Designing a nanobody against a GNAT family acetyltransferase from Erysipelothrix

Target acetyltransferase (possibly one domain of the protein): MITIQTTTIEQVLPIRHKAMYPDGPITLAQTEDDLHATHYGLFIDQQCLSVITAVDHDDTIQLRKFATLPSLQNQGYGSMLLSHVLSLYNGRIILNARTSKISYYKRFGFRQTNQTFTRNDIDYCIMEVLR

Starting nanobody, numbered sequentially along the chain: EVQLQASGGGFVQPGGSLRLSCAASGSTFSNFAMGWFRQAPGKEREFVSAIGPPRGGRSYYADSVKGRFTISRDNSKNTVYLQMNSLRAEDTATYYCAPSYYVDGRWIAQYWGQGTQVTVSS

Modelled complex:
Amino acid sequence: MITIQTTTIEQVLPIRHKAMYPDGPITLAQTEDDLHATHYGLFIDQQCLSVITAVDHDDTIQLRKFATLPSLQNQGYGSMLLSHVLSLYNGRIILNARTSKISYYKRFGFRQTNQTFTRNDIDYCIMEVLR
Amino acid sequence: EVQLQASGGGFVQPGGSLRLSCAASGSTFSNFAMGWFRQAPGKEREFVSAIGPPRGGRSYYADSVKGRFTISRDNSKNTVYLQMNSLRAEDTATYYCAPSYYVDGRWIAQYWGQGTQVTVSS
């Protein structure tokens, strides 16, 4: 049974770690915003599979650390989670997309901005949607 | 798992009002978006309204009820409400509340509790 709900940083961190920082310490998966952010998870039979974090910046929601367990990627779980989380917010929603994921996020209504940056040799574009 | 009890139904004349309540038991009610669905005899269950978890708060309505129904929640009481105004005969149905999520343009109930009957008749 699939459930989607808010959850805790303790549930989120292992998923971020395995998917985004597998070769480093789990502290790389933490952010300074985590204490005040809202964390969401997709679960099958109480097992968390996919996570995303929403940070409230007053008039803008930033989605961060969108991760799905590596063995379960490309099966639609991340897309289910993202679709639900986007339905929860009005106004401007932003995220930092890897250049390789721009077309993926466009399917959810995001558009590229002209703000780009490179971090750790990875190119990013800030993308936004008005809801 | 959340256990659900919908209540507040009854008989009402067209143009009248009712307020439905959905009490949930369980430790994680506030973690879910909550939805109202209804089923008339001989018809399939249909979406009525949904409200996000407390920090989201956004509300959704089926076109047939927009402007007449208002969804709200009180997380301190683990309760969701549906205020139904300007009721019509077409609103006659059993009403159900459920933890819900939104995917592919649709609200999906995760599981169901008992419903409450609303009958709108002259």

Every structure and binding outcome here is a computed prediction, and none has been checked by experiment.

1. Binding-wise, the W107A variant was predicted to be severely impaired compared with the starting design. W107, in the nanobody's CDR3, had rested against H84 on a target helix. With alanine there, no reliable bound arrangement emerged, suggesting that a methyl group could not replace the broad indole ring.

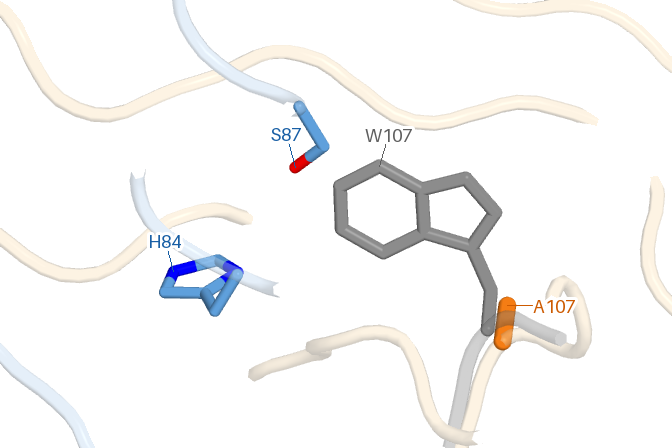
W107A laid onto the earlier pose near target H84 and S87, with the old side chain in gray, the new one in orange and target residues in blue. Each close-up shows one of several predicted models, with close polar atoms joined by dashes; the text follows the consensus of the predictions, so the two can differ.

2. The predicted outcome of A33V for engagement of the target was a large loss. A33, in CDR1, had only grazed target H84, and the valine variant could not be placed on the target with confidence. Valine branches close to the backbone, so it may have crowded a spot with little spare room.

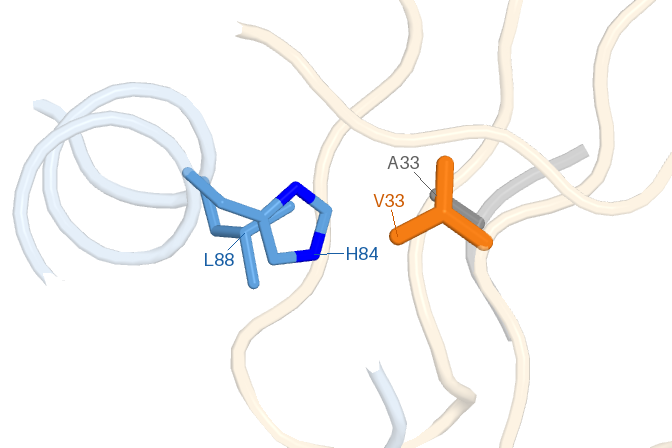
A33V, shown with target H84 and L88.

3. Modelled binding under N31F was much weaker. N31, also in CDR1, had lain against T6 on a target strand, hydrogen bonding to it both through its side chain and backbone to backbone. The variant had no dependable pose. Phenylalanine lacks the polar amide and adds a bulky ring, and either change could have upset that pairing.

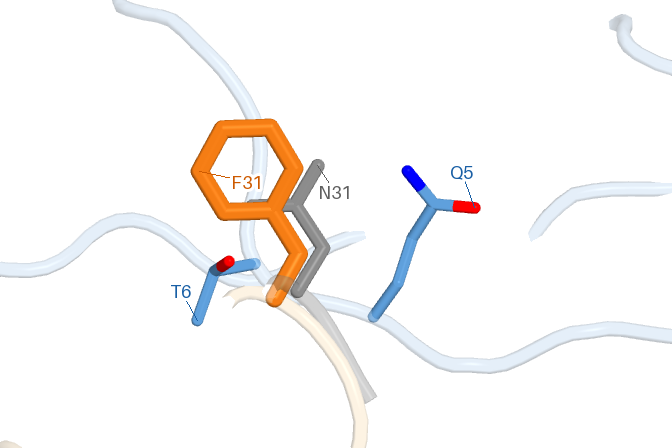
N31F, shown with target Q5 and T6.

4. Against the running best, still the starting design, W107D was predicted to lose heavily on binding. The tryptophan that had covered target H84 became a short, charged aspartate, and again no convincing complex formed. With both alanine and aspartate faring badly, the large ring probably mattered, either as a contact surface or as a support for CDR3.

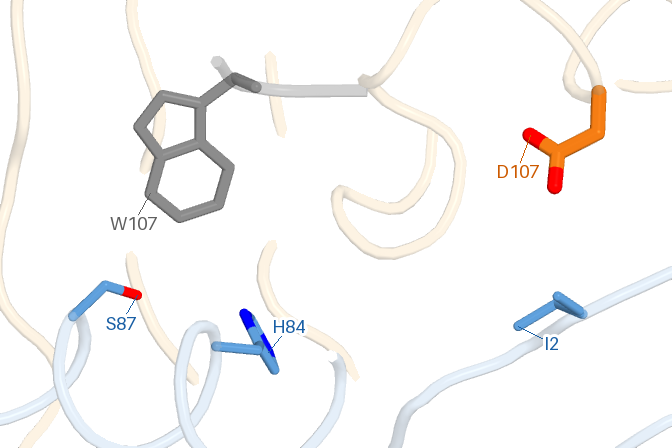
W107D laid onto the earlier pose, with target I2, H84 and S87.

5. In the P54I variant, predicted recognition of the target was better. The CDR2 proline had made no consistent contact, whereas isoleucine reached the target's Y89, a plausible match between a greasy side chain and an aromatic ring. The gain came even though nanobody R58 lost its hydrogen bond to the Y89 backbone and nanobody Y101 slipped off target M80. This candidate became the running best.

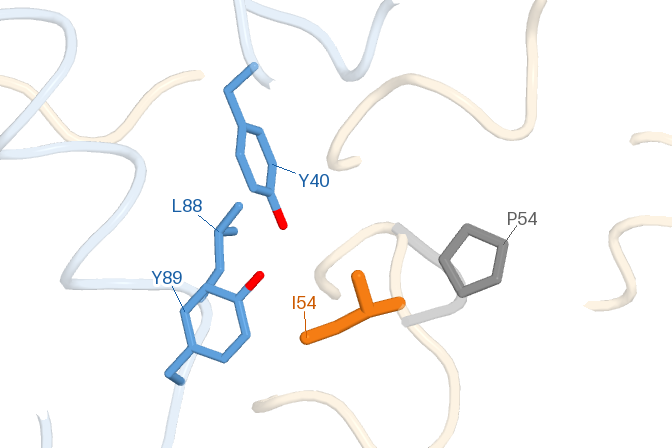
P54I, shown with target Y40, L88 and Y89.

6. Binding-wise, the Q110F variant was computed to be badly impaired. Q110, in CDR3, had sat against target M1 and I2 and hydrogen bonded to the I2 backbone. With phenylalanine, the complex could not be modelled confidently. An exposed stretch of backbone offers polar groups, and a ring unable to hydrogen bond was probably a poor partner for them.

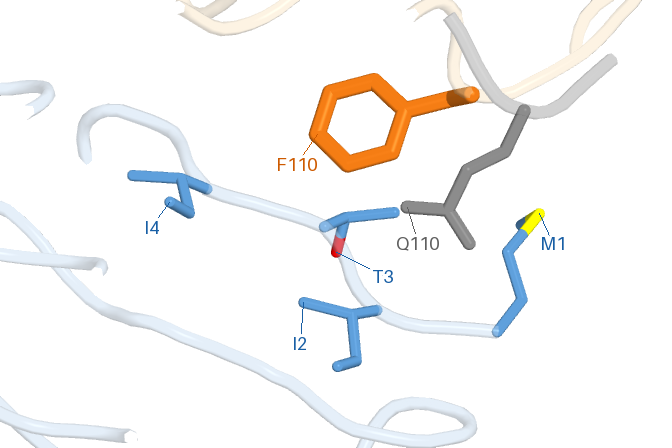
Q110F laid onto the earlier pose, with target M1, I2, T3 and I4.

7. The predicted outcome of G52D for engagement of the target was a loss. G52, in CDR2, had just brushed target L88. The variant bound in a different pose, with the aspartate hydrogen bonding to the backbone of target M1. That bond belonged to a rearranged and poorer complex, perhaps because a charge was unwelcome beside the hydrophobic leucine.

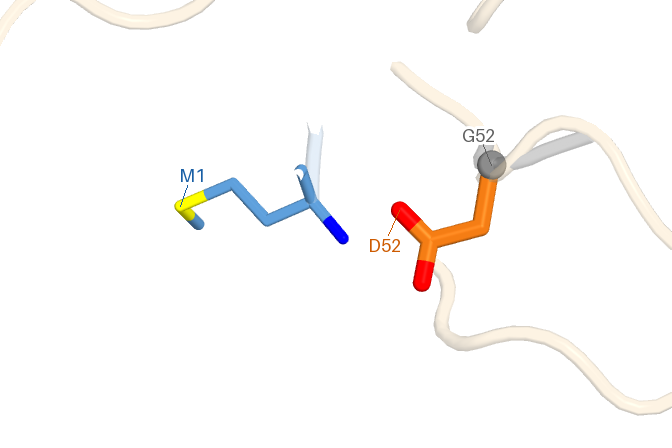
G52D, with the old binder laid onto the new pose and target M1 drawn.

8. Modelled binding under S100T was improved. Serine and threonine at this CDR3 position both made only glancing contact with target H84, so direct contact did not explain the gain. Nearby, nanobody Y101 regained target M80, while Q110 settled against target T3 and moved its hydrogen bond from the I2 backbone to that of I4. Nanobody W107 lost its contact with H84. The added methyl may have adjusted the loop's shape, and the mutation was carried forward.

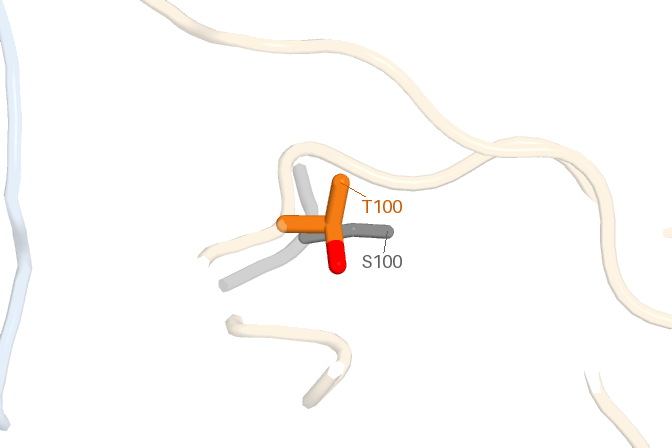
S100T, with no target residue close enough to be drawn.

9. Against the running best, G52S/V103F was predicted to win on binding. The small, neutral S52 nestled against target L88 and hydrogen bonded to its backbone, while F103 in CDR3 kept valine's contact with target M80, a methionine well suited to an aromatic neighbor. Elsewhere in CDR2, I54 reached L88 and the G56 backbone bonded to target N90, as R58 lost its own bond to N90. Both mutations were kept, though their contributions could not be separated.

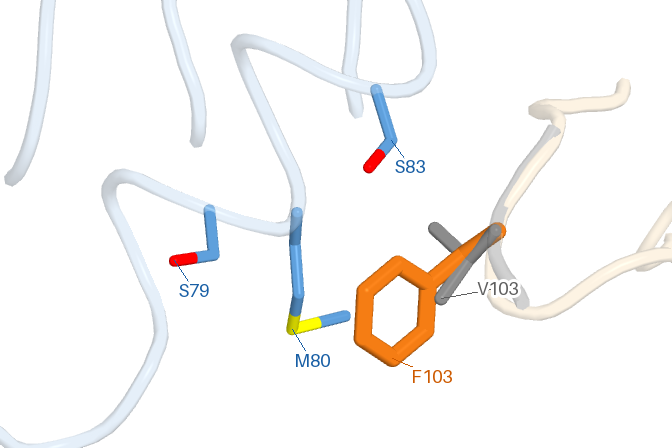
V103F, shown with target S79, M80 and S83.

10. In the A109P/Q110S variant, predicted recognition of the target was better. Neither alanine nor proline at 109 made steady contact, although proline may have stiffened CDR3. At 110, glutamine's contacts with target T3 and I4 gave way to a serine hydrogen bond to the I2 backbone. Nanobody F32 picked up T3 and F103 reached target S79, while S52 lost its hydrogen bond to target L88 and R58 stopped leaning on that leucine. The pair joined the running best, with neither mutation earning the credit alone.

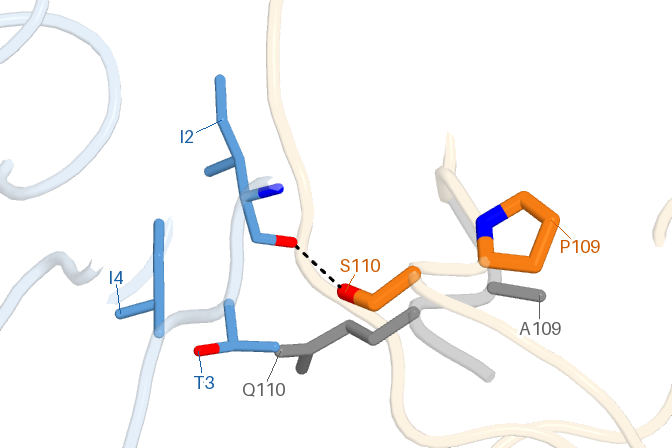
Q110S and A109P, shown with target I2, T3 and I4.

11. Binding-wise, the I54L variant was predicted to be essentially unchanged. Leucine covered target L88 and Y89 as isoleucine had, suggesting that hydrophobic surface mattered more than branching. Nanobody R58 regained a hydrogen bond to target N90, but S52 contact with L88 was lost, along with backbone bonds from G56 to N90 and from R58 to L88. Isoleucine stayed.

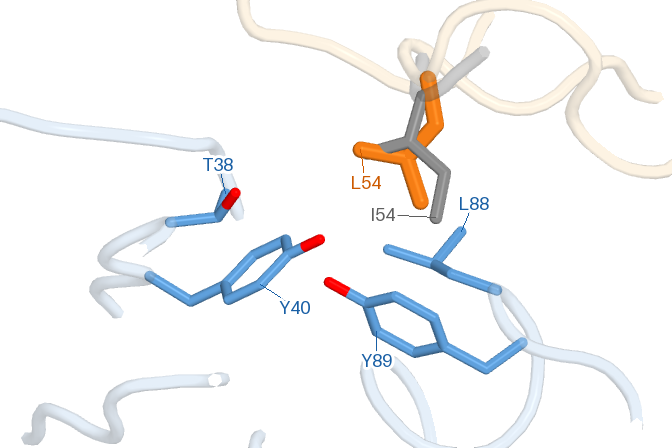
I54L, shown with target T38, Y40, L88 and Y89.

12. The predicted outcome of R58N/Y101G for engagement of the target was a large loss. In CDR2, R58 had paired backbones with target L88 and lain along Y89 and N90, close to the like-charged target R131. Asparagine removed that charge and hydrogen bonded to N90 and the backbones of S87 and Y89. In CDR3, however, Y101 had bridged target I2, I4, M80 and H84, and glycine only skimmed H84. Nanobody F103 shifted from target S79 to I4, and the F32 contact with T3 and the G56 bond to N90 disappeared. Emptying the tyrosine's largely hydrophobic site was the likelier cause, though neither mutation was tested alone.

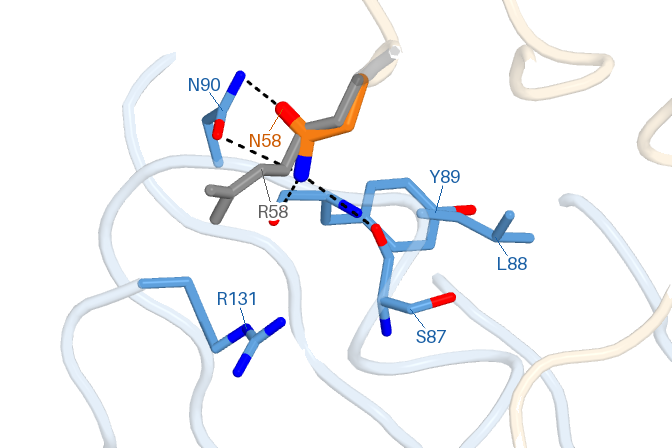
R58N, shown with target S87, L88, Y89, N90 and R131.

13. Modelled binding under N31L was impaired. Leucine preserved the backbone pairing with target T6 and still lay against it, but could not make asparagine's side-chain hydrogen bond. Nanobody S52 recovered its bond to the target L88 backbone without making up the difference. Since leucine is close to asparagine in size, this result and N31F together pointed to a need for the polar amide.

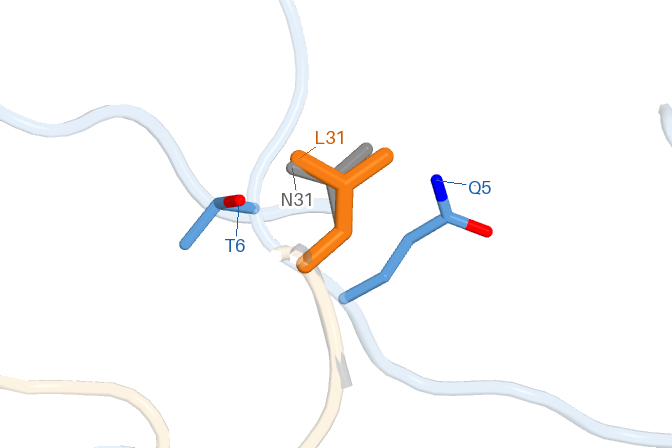
N31L, shown with target Q5 and T6.

14. Against the running best, S52Y/R58K was predicted to lose by a wide margin. Tyrosine kept serine's contact with target L88 and added a hydrogen bond to target Y40. Lysine bonded to target N90 and the S87 and Y89 backbones, while remaining a positive charge near R131. Yet nanobody P53 came away from L88, and I54 from both L88 and Y89. The bulky tyrosine may have pried CDR2 off that hydrophobic patch, although lysine could have contributed.

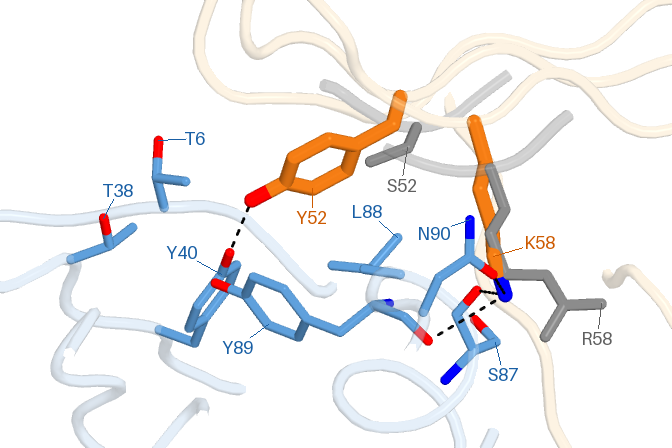
R58K and S52Y, shown with target T6, T38, Y40, S87, L88, Y89 and N90.

15. In the P53R/R58L variant, predicted recognition of the target was far poorer. P53 had rested on target L88, with R58 running alongside Y89 and N90, and the variant yielded no trustworthy pose. Trading a rigid proline for a long, charged arginine could have both loosened CDR2 and spoiled a hydrophobic contact, but the effect of leucine at 58 could not be separated out.

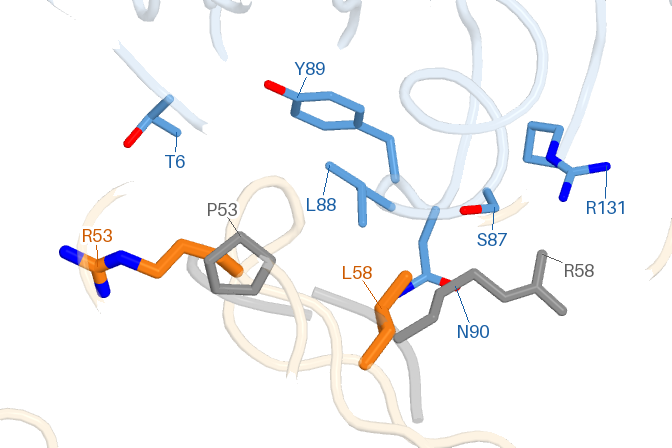
R58L and P53R laid onto the earlier pose, with target T6, S87, L88, Y89, N90 and R131.

16. Binding-wise, the N31L/F103L variant was computed to be severely impaired. N31 had hydrogen bonded to target T6, and F103 had covered target S79 and M80. With leucine at both, no clear binding mode remained. N31L alone had caused a milder loss, so removing the ring at 103 probably added to the damage, at least in this combination.

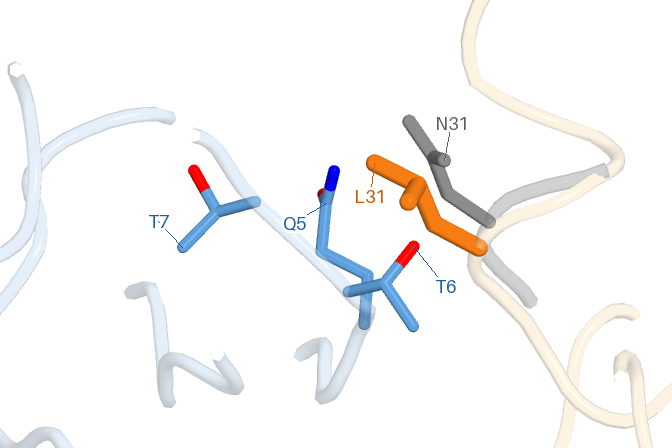
N31L laid onto the earlier pose, with target Q5, T6 and T7.

17. The predicted outcome of I54W/R58V for engagement of the target was no real change. Tryptophan took over isoleucine's contacts with target L88 and Y89, and valine lay against the same residues. The charge near target R131 was gone, but so were the backbone bond from position 58 to L88 and its contact with N90. Nanobody S52 also left L88, and G56 lost its bond to N90. Gains and losses may have cancelled, and the running best stayed as it was.

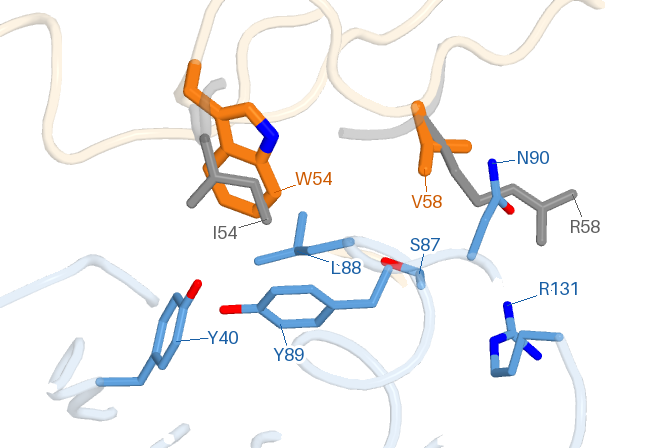
R58V and I54W, shown with target Y40, S87, L88, Y89, N90 and R131.

The best design overall was candidate 10, carrying G52S/P54I/S100T/V103F/A109P/Q110S. Its interface was modelled with confidence, and its predicted binding was far better than that of the starting nanobody.

Final nanobody: EVQLQASGGGFVQPGGSLRLSCAASGSTFSNFAMGWFRQAPGKEREFVSAISPIRGGRSYYADSVKGRFTISRDNSKNTVYLQMNSLRAEDTATYYCAPTYYFDGRWIPSYWGQGTQVTVSS

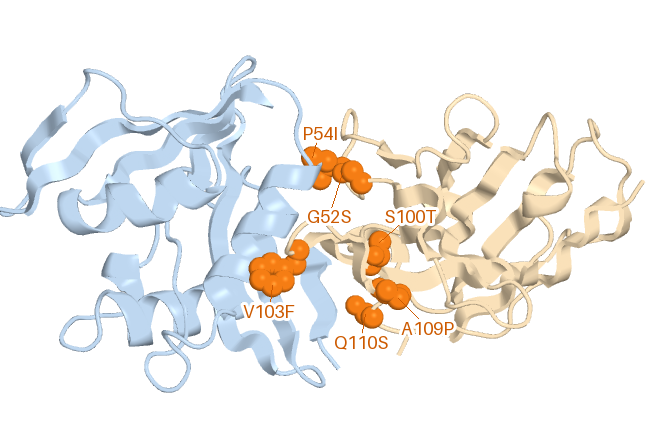
The whole final complex, with the target in pale blue, the binder in pale orange and the side chains that differ from the start as orange spheres.

On the target's helix from S79 to L88 and the neighboring strand, the predictions favored aromatic side chains from CDR3. Nanobody Y101 spanned target I2, I4, M80 and H84, F103 covered S79 and M80, and W107 lay on H84 and S87. Y102 and the framework residue Y60, neither of which was varied, added hydrogen bonds to H84 and S87, respectively. Behind these contacts, threonine was preferred to serine at nanobody position 100, and alanine to valine at 33.

Along the target's first strand, the predictions favored polar partners: asparagine at nanobody position 31 for T6, and a hydrogen-bonding residue at 110 for the backbone, ideally serine accompanied by P109. Around target L88 and Y89, they favored a small, neutral residue at 52, the original proline at 53 and a sizeable hydrophobic residue at 54. Arginine at 58 appeared replaceable, at least by valine alongside W54.

The predictions argued against stripping away the CDR3 rings, putting hydrophobic side chains at 31 or 110, and bringing charge or bulk to 52 or 53, although the evidence for 53, 101 and 103, and for bulk at 52, came only from paired mutations. New hydrogen bonds did not rescue candidates that had lost their hydrophobic contacts.